The target was a DUF416 family protein from Pseudomonas.

Target sequence: MKKLDHNSKIQFCALAAERLNLIFGKFSKKYKFPESDYKKLIEFCFEASLGQADNVMAGRLLETFEALIPDTEDYSDALVDQAQCAFICTYYCLSHIKNPEQKIAEYALQKVSEAIDILGYESGDSEAVALEEKKWNEELLEYFRKHAPLSAGDLSALRNLNQNHLIPVV

Starting minibinder sequence: MRRRRWAYRVSWRIEKDIFLALLAAERGDLEPVERAIERYPDVFAAVLEMGYGSPSIRRQARELVEAERRLRRR

Backbone model:
């Protein structure tokens, strides 16, 4: 990840946030959160990575989105713990657009790992999911190393493959 | 690989404060880390154990946490 250019880091992080879509979906349904709000943010990240979005907008979206991140202290529900990881992962992706920093991308991936760990607290073995996530990230990093900068078409194809690697919900 | 419960039950605002502090430290400014440790020394220590921050920054922050804990034991 250290060797990825700025736009590839955005794409890599947005792909990670997109792997949390089952968590976002279940949370949105249970707590009546507008699904379109987080989906638009993820799409904005991909658009920004292709030079198709206004960086001033990133700052406004950060402020608006931060207020939507659920505070897990208000709930007694492991789904909300997982959903907070998904929201913060997306927040880190947006933050990286505004302030390109190596550690922001690493923090986004750590939130995916935390979302996986919650599976082990509730019902089962999170180790297999963590290993599959690690393997997929290694494959993604190699793909970016060989093929970046990605065209919009290359990115669309990669997003489709990424749908086979969604993180399970509690 | 057990995780502490607070790791995903911490207020986002506290985690954001610590997150921003660690980013400032990576740029060479430790003042935000010092302030966050004064407010939340045990929470900060747990965030460090989760692997946030570069090794050099984690080492420096751990020293600051221990100093704060020592002051609080009076």
């Amino acid at each position: 990840m250290k060797k990825l250019d700025h736009n590839s880091k955005i794409q890599f992080c947005a792909l990670a946030a997109e792997r949390l879509n089952l968590i976002f979906g279940k949370f949105s349904k249970k707590y009546k959160f507008p699904e379109s709000d987080y989906k638009k943010l993820i799409e904005f990240c991909f658009e920004a990575s292709l030079g198709q979005a206004d960086n001033v907008m990133a700052g406004r979206l950060l402020e608006t989105f931060e207020a939507l991140i659920p505070d897990t202290e208000d709930y007694s529900d492991a789904l909300v713990d997982q959903a907070q990881c998904a929201f913060i992962c997306t927040y880190y992706c947006l933050s990286h657009i505004k302030n390109p920093e190596q550690k922001i991308a690493e923090y986004a991936l750590q939130k995916v790992s935390e979302a996986i760990d919650i599976l082990g607290y509730e019902s089962g073995d999170s180790e297999a999911v963590a290993l599959e996530e690690k393997k997929w990230n290694e494959e993604l990093l190699e793909y970016f190393r060989k093929h970046a900068p990605l065209s919009a078409g290359d990115l669309s194809a990669l997003r489709n493959l990424n749908q086979n690697h969604l993180i399970p919900v509690v | 690989m057990r995780r502490r419960r607070w790791a995903y039950r911490v207020s986002w605002r506290i985690e954001k404060d610590i997150f921003l502090a660690l980013l400032a430290a990576e740029r060479g400014d430790l003042e935000p880390v010092e302030r966050a440790i004064e407010r939340y020394p045990d929470v900060f220590a747990a965030v460090l154990e989760m692997g946030y921050g570069s090794p050099s920054i984690r080492r420096q922050a751990r020293e600051l946490v221990e100093a704060e804990r020592r002051l609080r034991r009076r």

Nothing was measured in a laboratory: all structures were computed, and each effect was judged by how a prediction model rated the interface.

## Design 1: Glu68Gln

The starting binder, the first template, had no reliable docked position, so its Glu68, in helix 5, had no assignable partner. The replacement Glu68Gln was predicted to be harmless but no improvement, and the template stayed. Gln68 made no consistent contact with the target, which probably explains why removing the charge mattered little.

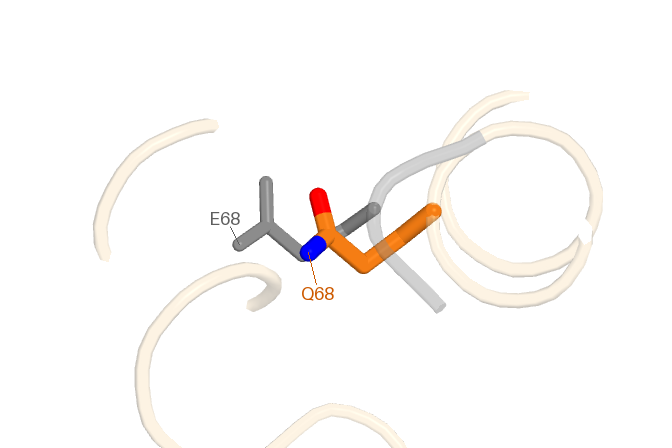
Glu68Gln, with no target residue near enough to draw; close-ups show the old side chain in gray, the new one in orange and target residues in blue. The close-ups each come from a single predicted structure, whose polar contacts are dashed; the discussion ignores those that don't recur across predictions.

## Design 2: Val10Ser

Binder Val10, a loop residue likewise without defined contacts, became serine. The predicted effect was positive, and this design became the template. Ser10 lay lightly against target Thr72, Glu73 and Gln84. A small polar side chain may suit these polar neighbors better than a branched hydrophobic one, though such faint contacts offer only a partial explanation.

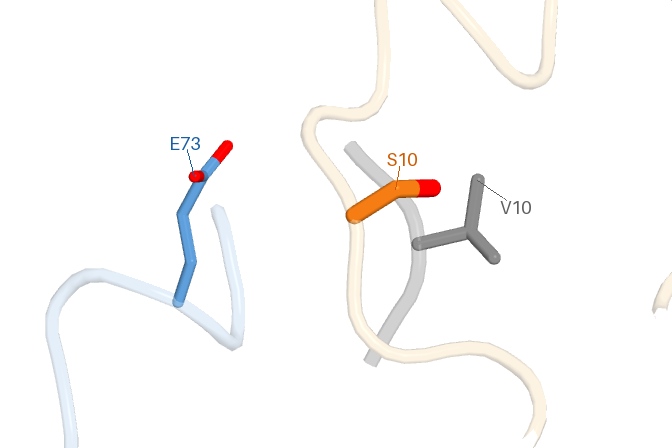
Val10Ser beside target Glu73.

## Design 3: Leu23Lys

Leu23, in binder helix 2, rested against target Ile104. Replacing it with lysine was expected to reduce affinity sharply, so the template was kept. The model could no longer place the binder with confidence. A charged group was probably a poor substitute for leucine against a hydrophobic side chain, where it would shed water without compensation.

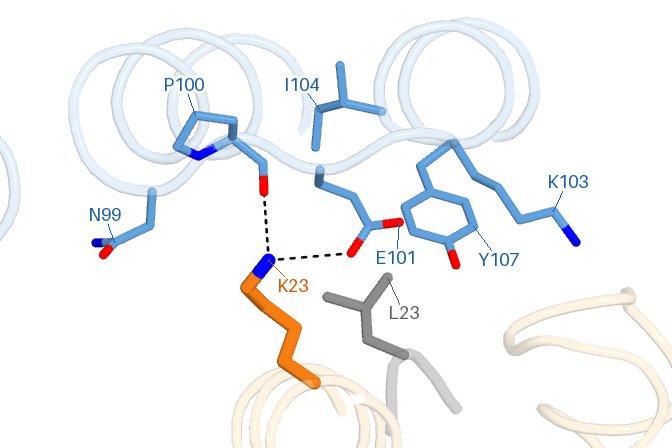
Leu23Lys with target Glu101, Lys103, Ile104 and Tyr107 among the nearby residues.

## Design 4: Phe19Leu, Leu22Gly and Gly53Val

In binder helix 2, Phe19 packed against target Tyr92, Ile104 and Tyr107, while Leu22 grazed Tyr107. The binder's loop residue Gly53 brushed target Lys103 and Tyr107. Together, the three replacements gave a large predicted loss and were discarded.

No dependable binding mode remained. Losing an aromatic ring, putting flexible glycine in a helix and crowding a loop with valine were all plausible causes, but this design could not separate them.

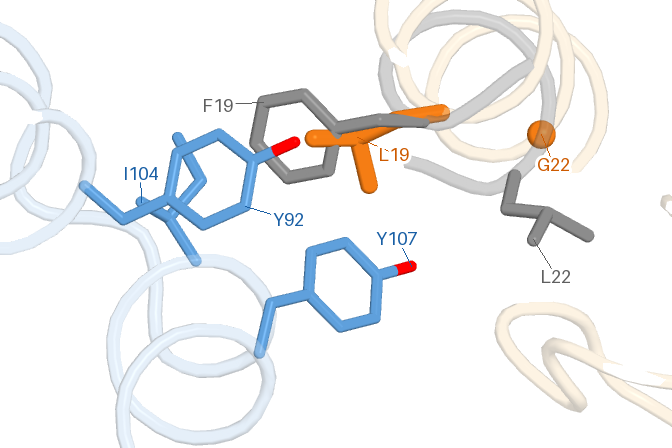
Phe19Leu and Leu22Gly with target Tyr92, Ile104 and Tyr107.

## Design 5: Arg2Glu

Arg2, in binder helix 1, formed a hydrogen bond to target Ser126. With glutamate there, the design was about level with the template by the score and was not adopted. Glu2 found no lasting partner, and the salt bridge from binder Arg5 to target Glu122 also disappeared. Both contacts therefore seemed dispensable.

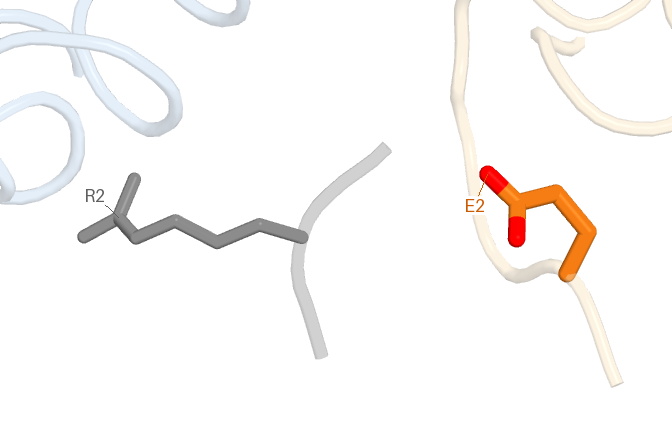
Arg2Glu, with the old binder laid onto the new pose and no target residue close enough to show.

## Design 6: Arg2Phe, Arg9Leu and Arg27Phe

Three binder arginines became hydrophobic residues. Arg2 had bonded to target Ser126, and Arg27, in helix 2, had formed a salt bridge with target Glu101. Arg9, in helix 1, had packed on target Thr72, hydrogen-bonded to the backbone of Thr72 and Tyr75, and paired with Asp81.

The combination was predicted to be harmful, and the template stayed. The binder's placement became uncertain. Leucine could not reproduce the side-chain bonds of Arg9, making that replacement a reasonable suspect, but its share of the effect was unknown.

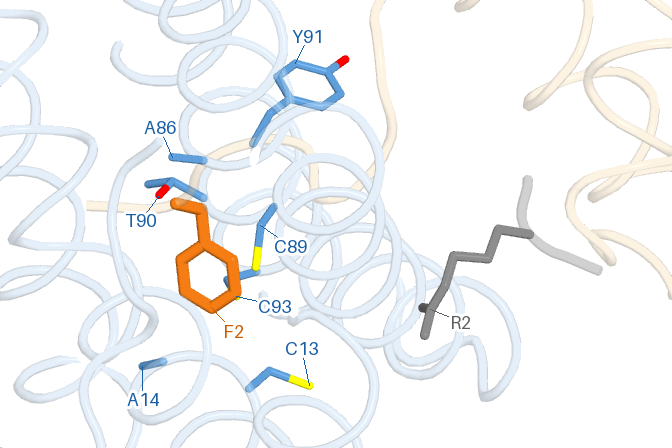
Arg2Phe, with the variant laid onto the earlier design's pose, near target residues including Ala86, Cys89, Thr90 and Tyr91.

## Design 7: Arg2Ser, Trp6Leu and Ala7Leu

These replacements all fell in binder helix 1, where Arg2 bonded to target Ser126 and neither Trp6 nor Ala7 touched the target consistently. The set was expected to enhance affinity greatly and became the new template.

Ser2 and Leu6 made no stable contacts, and Leu7 only skimmed target Glu114. The gains appeared next door: binder Tyr8 now packed on target Asp117 and Tyr121, and binder Arg9 on Asp81. The helix may have settled into a better position, although no single replacement could be credited.

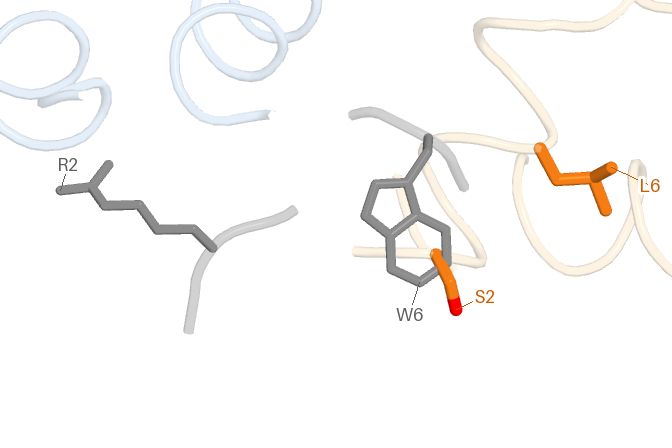
Arg2Ser and Trp6Leu, with the old binder laid onto the new pose and no target residue within drawing range.

## Design 8: Ser11His

Histidine replaced the binder's loop residue Ser11, which lightly touched target Asp71, Glu73 and Gln84. This design was far inferior by the score and was dropped.

His11 itself packed on and hydrogen-bonded to target Asp71, and its backbone bonded to Glu73. However, two neighboring backbone hydrogen bonds vanished, from binder Ser10 to target Thr72 and from binder Trp12 to target Asp71. The larger ring probably displaced a closely fitted loop, costing more than its own contacts returned.

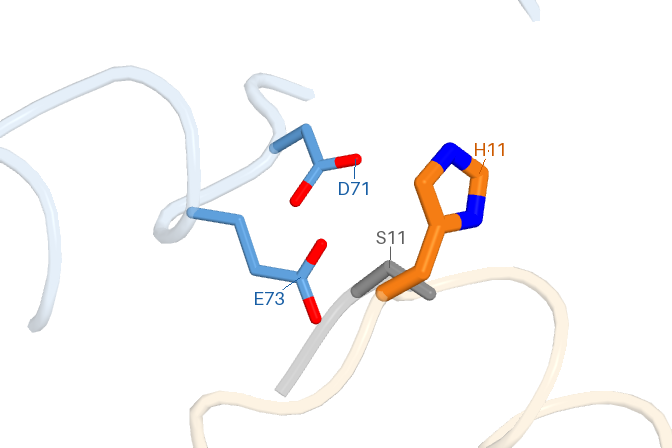
Ser11His beside target Asp71 and Glu73.

## Design 9: Arg27Phe

Binder Arg27, the salt-bridge partner of target Glu101, was changed to phenylalanine, this time alone. The predicted effect was strongly negative, leaving the template in place. Phe27 hardly reached Glu101, and a new hydrogen bond from binder Arg5 to the backbone of target Tyr121 did not compensate. A rigid, nonpolar ring may have fitted poorly beside this acidic residue.

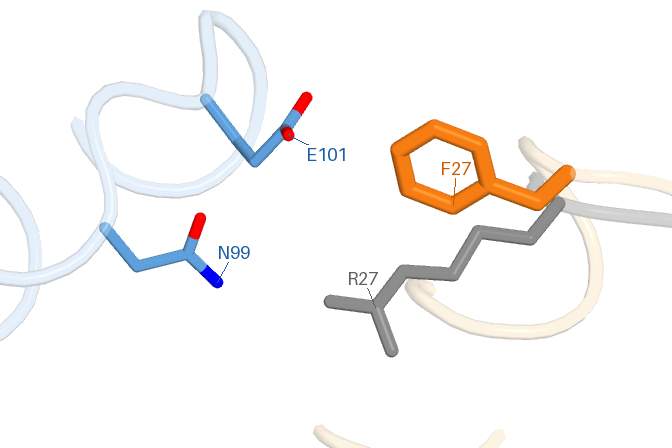
Arg27Phe near target Asn99 and Glu101.

## Design 10: Glu15Gln

Glu15, in binder helix 2, formed a salt bridge with target Lys111 but also sat close to the like-charged Glu114. Its replacement with glutamine was predicted to be helpful and was carried forward.

Gln15 hydrogen-bonded to target Gln84 and Lys111. Binder Met1 also gained packing on target Asp117, as did binder Leu23 on Tyr107. The neutral amide probably relieved the repulsion while keeping a polar link to the lysine, showing that a salt bridge should be weighed together with the charges around it.

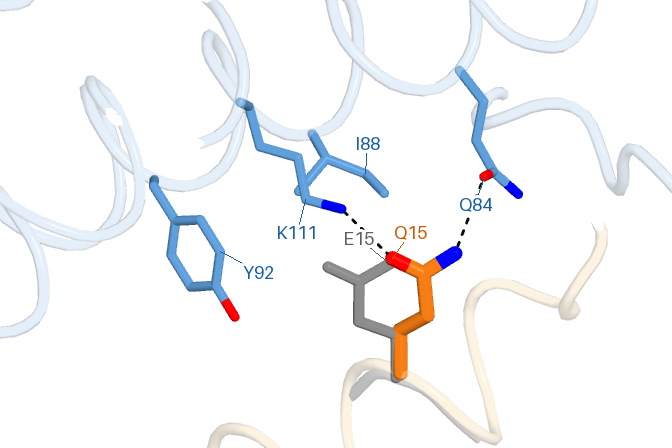
Glu15Gln among target Gln84, Ile88, Tyr92 and Lys111.

## Design 11: Ser2Arg, Tyr8Arg and Met50Gly

Binder Ser2 had no regular partner. Tyr8 packed against target Glu114, Asp117, Ile118 and Tyr121, with a hydrogen bond to Asp117 and a backbone bond to Thr72. Met50, in binder helix 4, lay on target Glu114 and made a backbone hydrogen bond to Gln110. Changing all three produced a predicted loss, so the template was retained.

The binder shifted. Arg8 packed on target Asp81, Ile118 and Tyr121 and formed a salt bridge with Asp81, while Arg2 and Gly50 held no steady contacts. Binder Trp12 and Phe19 gained interactions, but Met1 and Arg4 lost target Asp117, and Arg5 lost Tyr121. Weaker anchoring of helices 1 and 4 may have been responsible, though the replacements were not isolated.

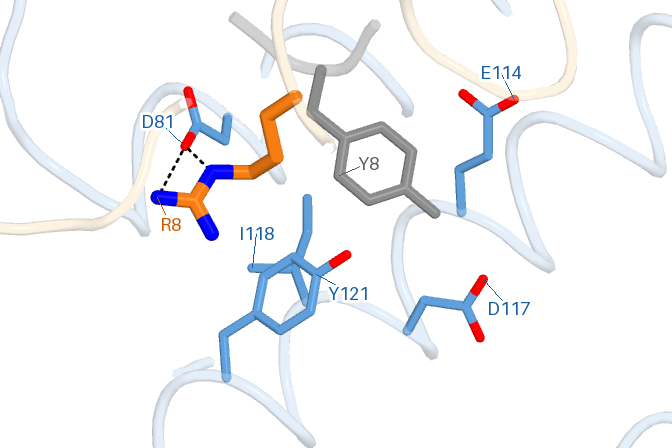
Tyr8Arg with target Asp81, Glu114, Asp117, Ile118 and Tyr121.

## Design 12: Arg27Met

Methionine was tried in place of binder Arg27, which still paired with target Glu101. Predicted affinity was essentially unchanged, and the template stayed. Met27 just reached target Gln102, and binder Met1 lost its packing on Asp117. The salt bridge thus appeared optional, suggesting that phenylalanine's penalty came from its bulk or rigidity more than from the missing charge.

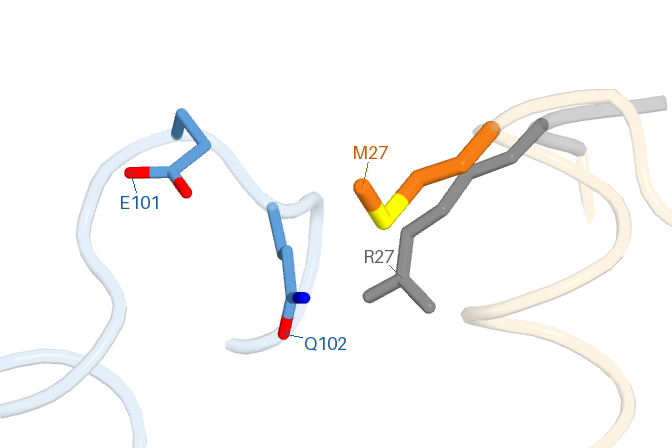
Arg27Met near target Glu101 and Gln102.

## Design 13: Arg27His

The same binder arginine, bridged to target Glu101, was next replaced by histidine. The predicted effect was neutral, and the replacement was not kept. His27 hydrogen-bonded to Glu101, while binder Met1 again left target Asp117. A ring was apparently tolerable here when it was smaller than phenylalanine's and polar.

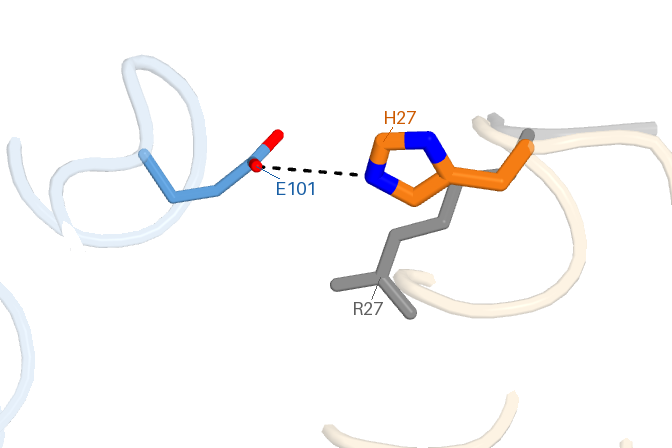
Arg27His beside target Glu101.

## Design 14: Met50Val

Binder Met50, with its packing on target Glu114 and backbone bond to Gln110, became valine. This was expected to enhance affinity, and the design became the template. Val50 kept the backbone bond but not the packing, and binder Met1 gained contact with target Gly120. These changes did not clearly explain the gain, though a compact side chain may have let the surfaces settle together.

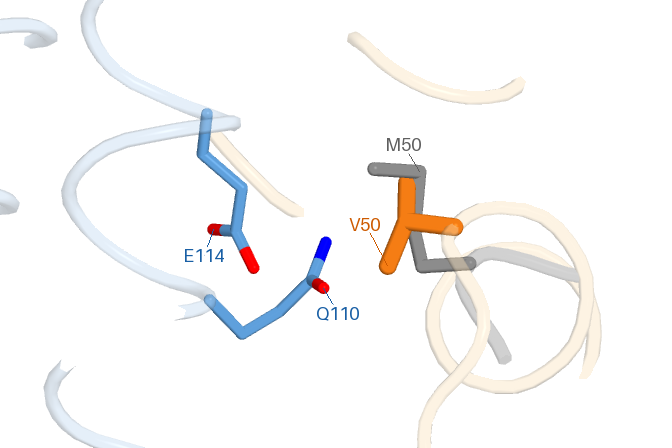
Met50Val with target Gln110 and Glu114.

## Design 15: Leu23Met

Binder Leu23, by now packed against target Lys103, Ile104 and Tyr107, was changed to methionine. The replacement was predicted to be harmless, with no advantage, and the template stood.

Met23 kept the same partners. Binder Phe19 exchanged packing on target Lys111 for Ile104, and binder Leu22 gained packing on Tyr107. Alongside the lysine result, this suggested that the site needed hydrophobic character more than leucine's exact shape.

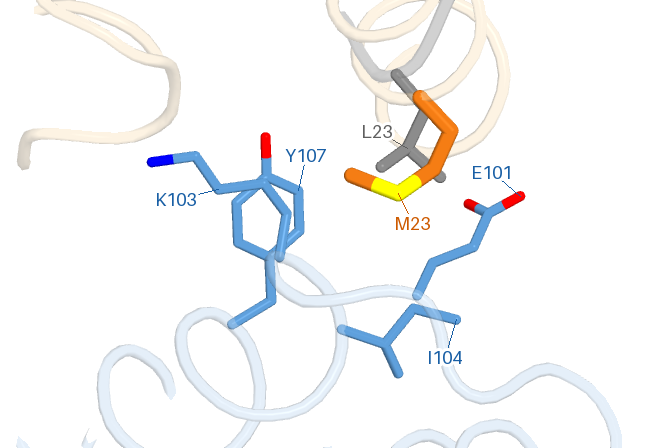
Leu23Met with target Glu101, Lys103, Ile104 and Tyr107.

## What the predictions favored

Design 14 was the best overall, carrying Arg2Ser, Trp6Leu, Ala7Leu, Val10Ser, Glu15Gln and Met50Val. It was far superior to the start by the score, with a confidently modelled interface.

Final sequence: MSRRRLLYRSSWRIQKDIFLALLAAERGDLEPVERAIERYPDVFAAVLEVGYGSPSIRRQARELVEAERRLRRR

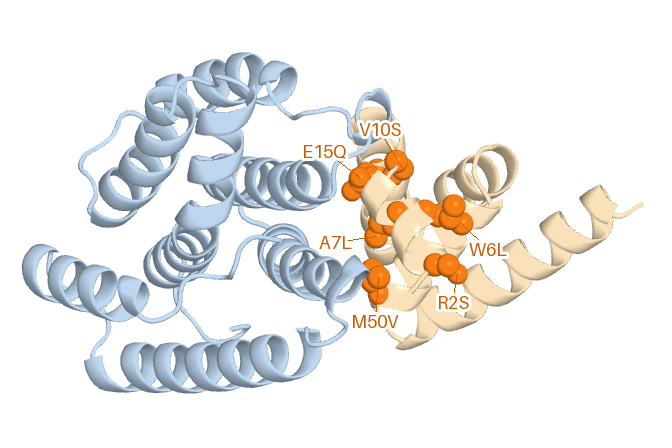
The final complex, with the target in pale blue, the binder in pale orange and side chains that differ from the start as orange spheres.

The predictions favored a hydrophobic face on binder helix 2, with leucine or methionine at position 23 against target Ile104 and Tyr107. Binder Phe19 covered target Tyr92, Tyr107 and Lys111, and binder Trp12 covered Ile69, Ile88, Tyr91 and Tyr92. In helix 1, aromatic Tyr8 lay on target Ile118 and Tyr121. None of these three aromatics was replaced alone, so their importance was inferred mainly from contacts.

Around them, binder Arg4, Arg9 and Lys16 supplied positive charges for target Asp117, Asp81 and Glu66, respectively. The model preferred small polar residues at binder positions 10 and 11, neutral glutamine at 15, and compact valine at 50, near where binder Tyr52 met target Gln110 and Glu114. Position 27 accepted arginine, methionine or histidine.

The predictions argued against lysine at binder position 23, phenylalanine at 27, a negative charge at 15, and bulk at 11 that could disturb the backbone hydrogen bonds along the target's Asp71 and Thr72.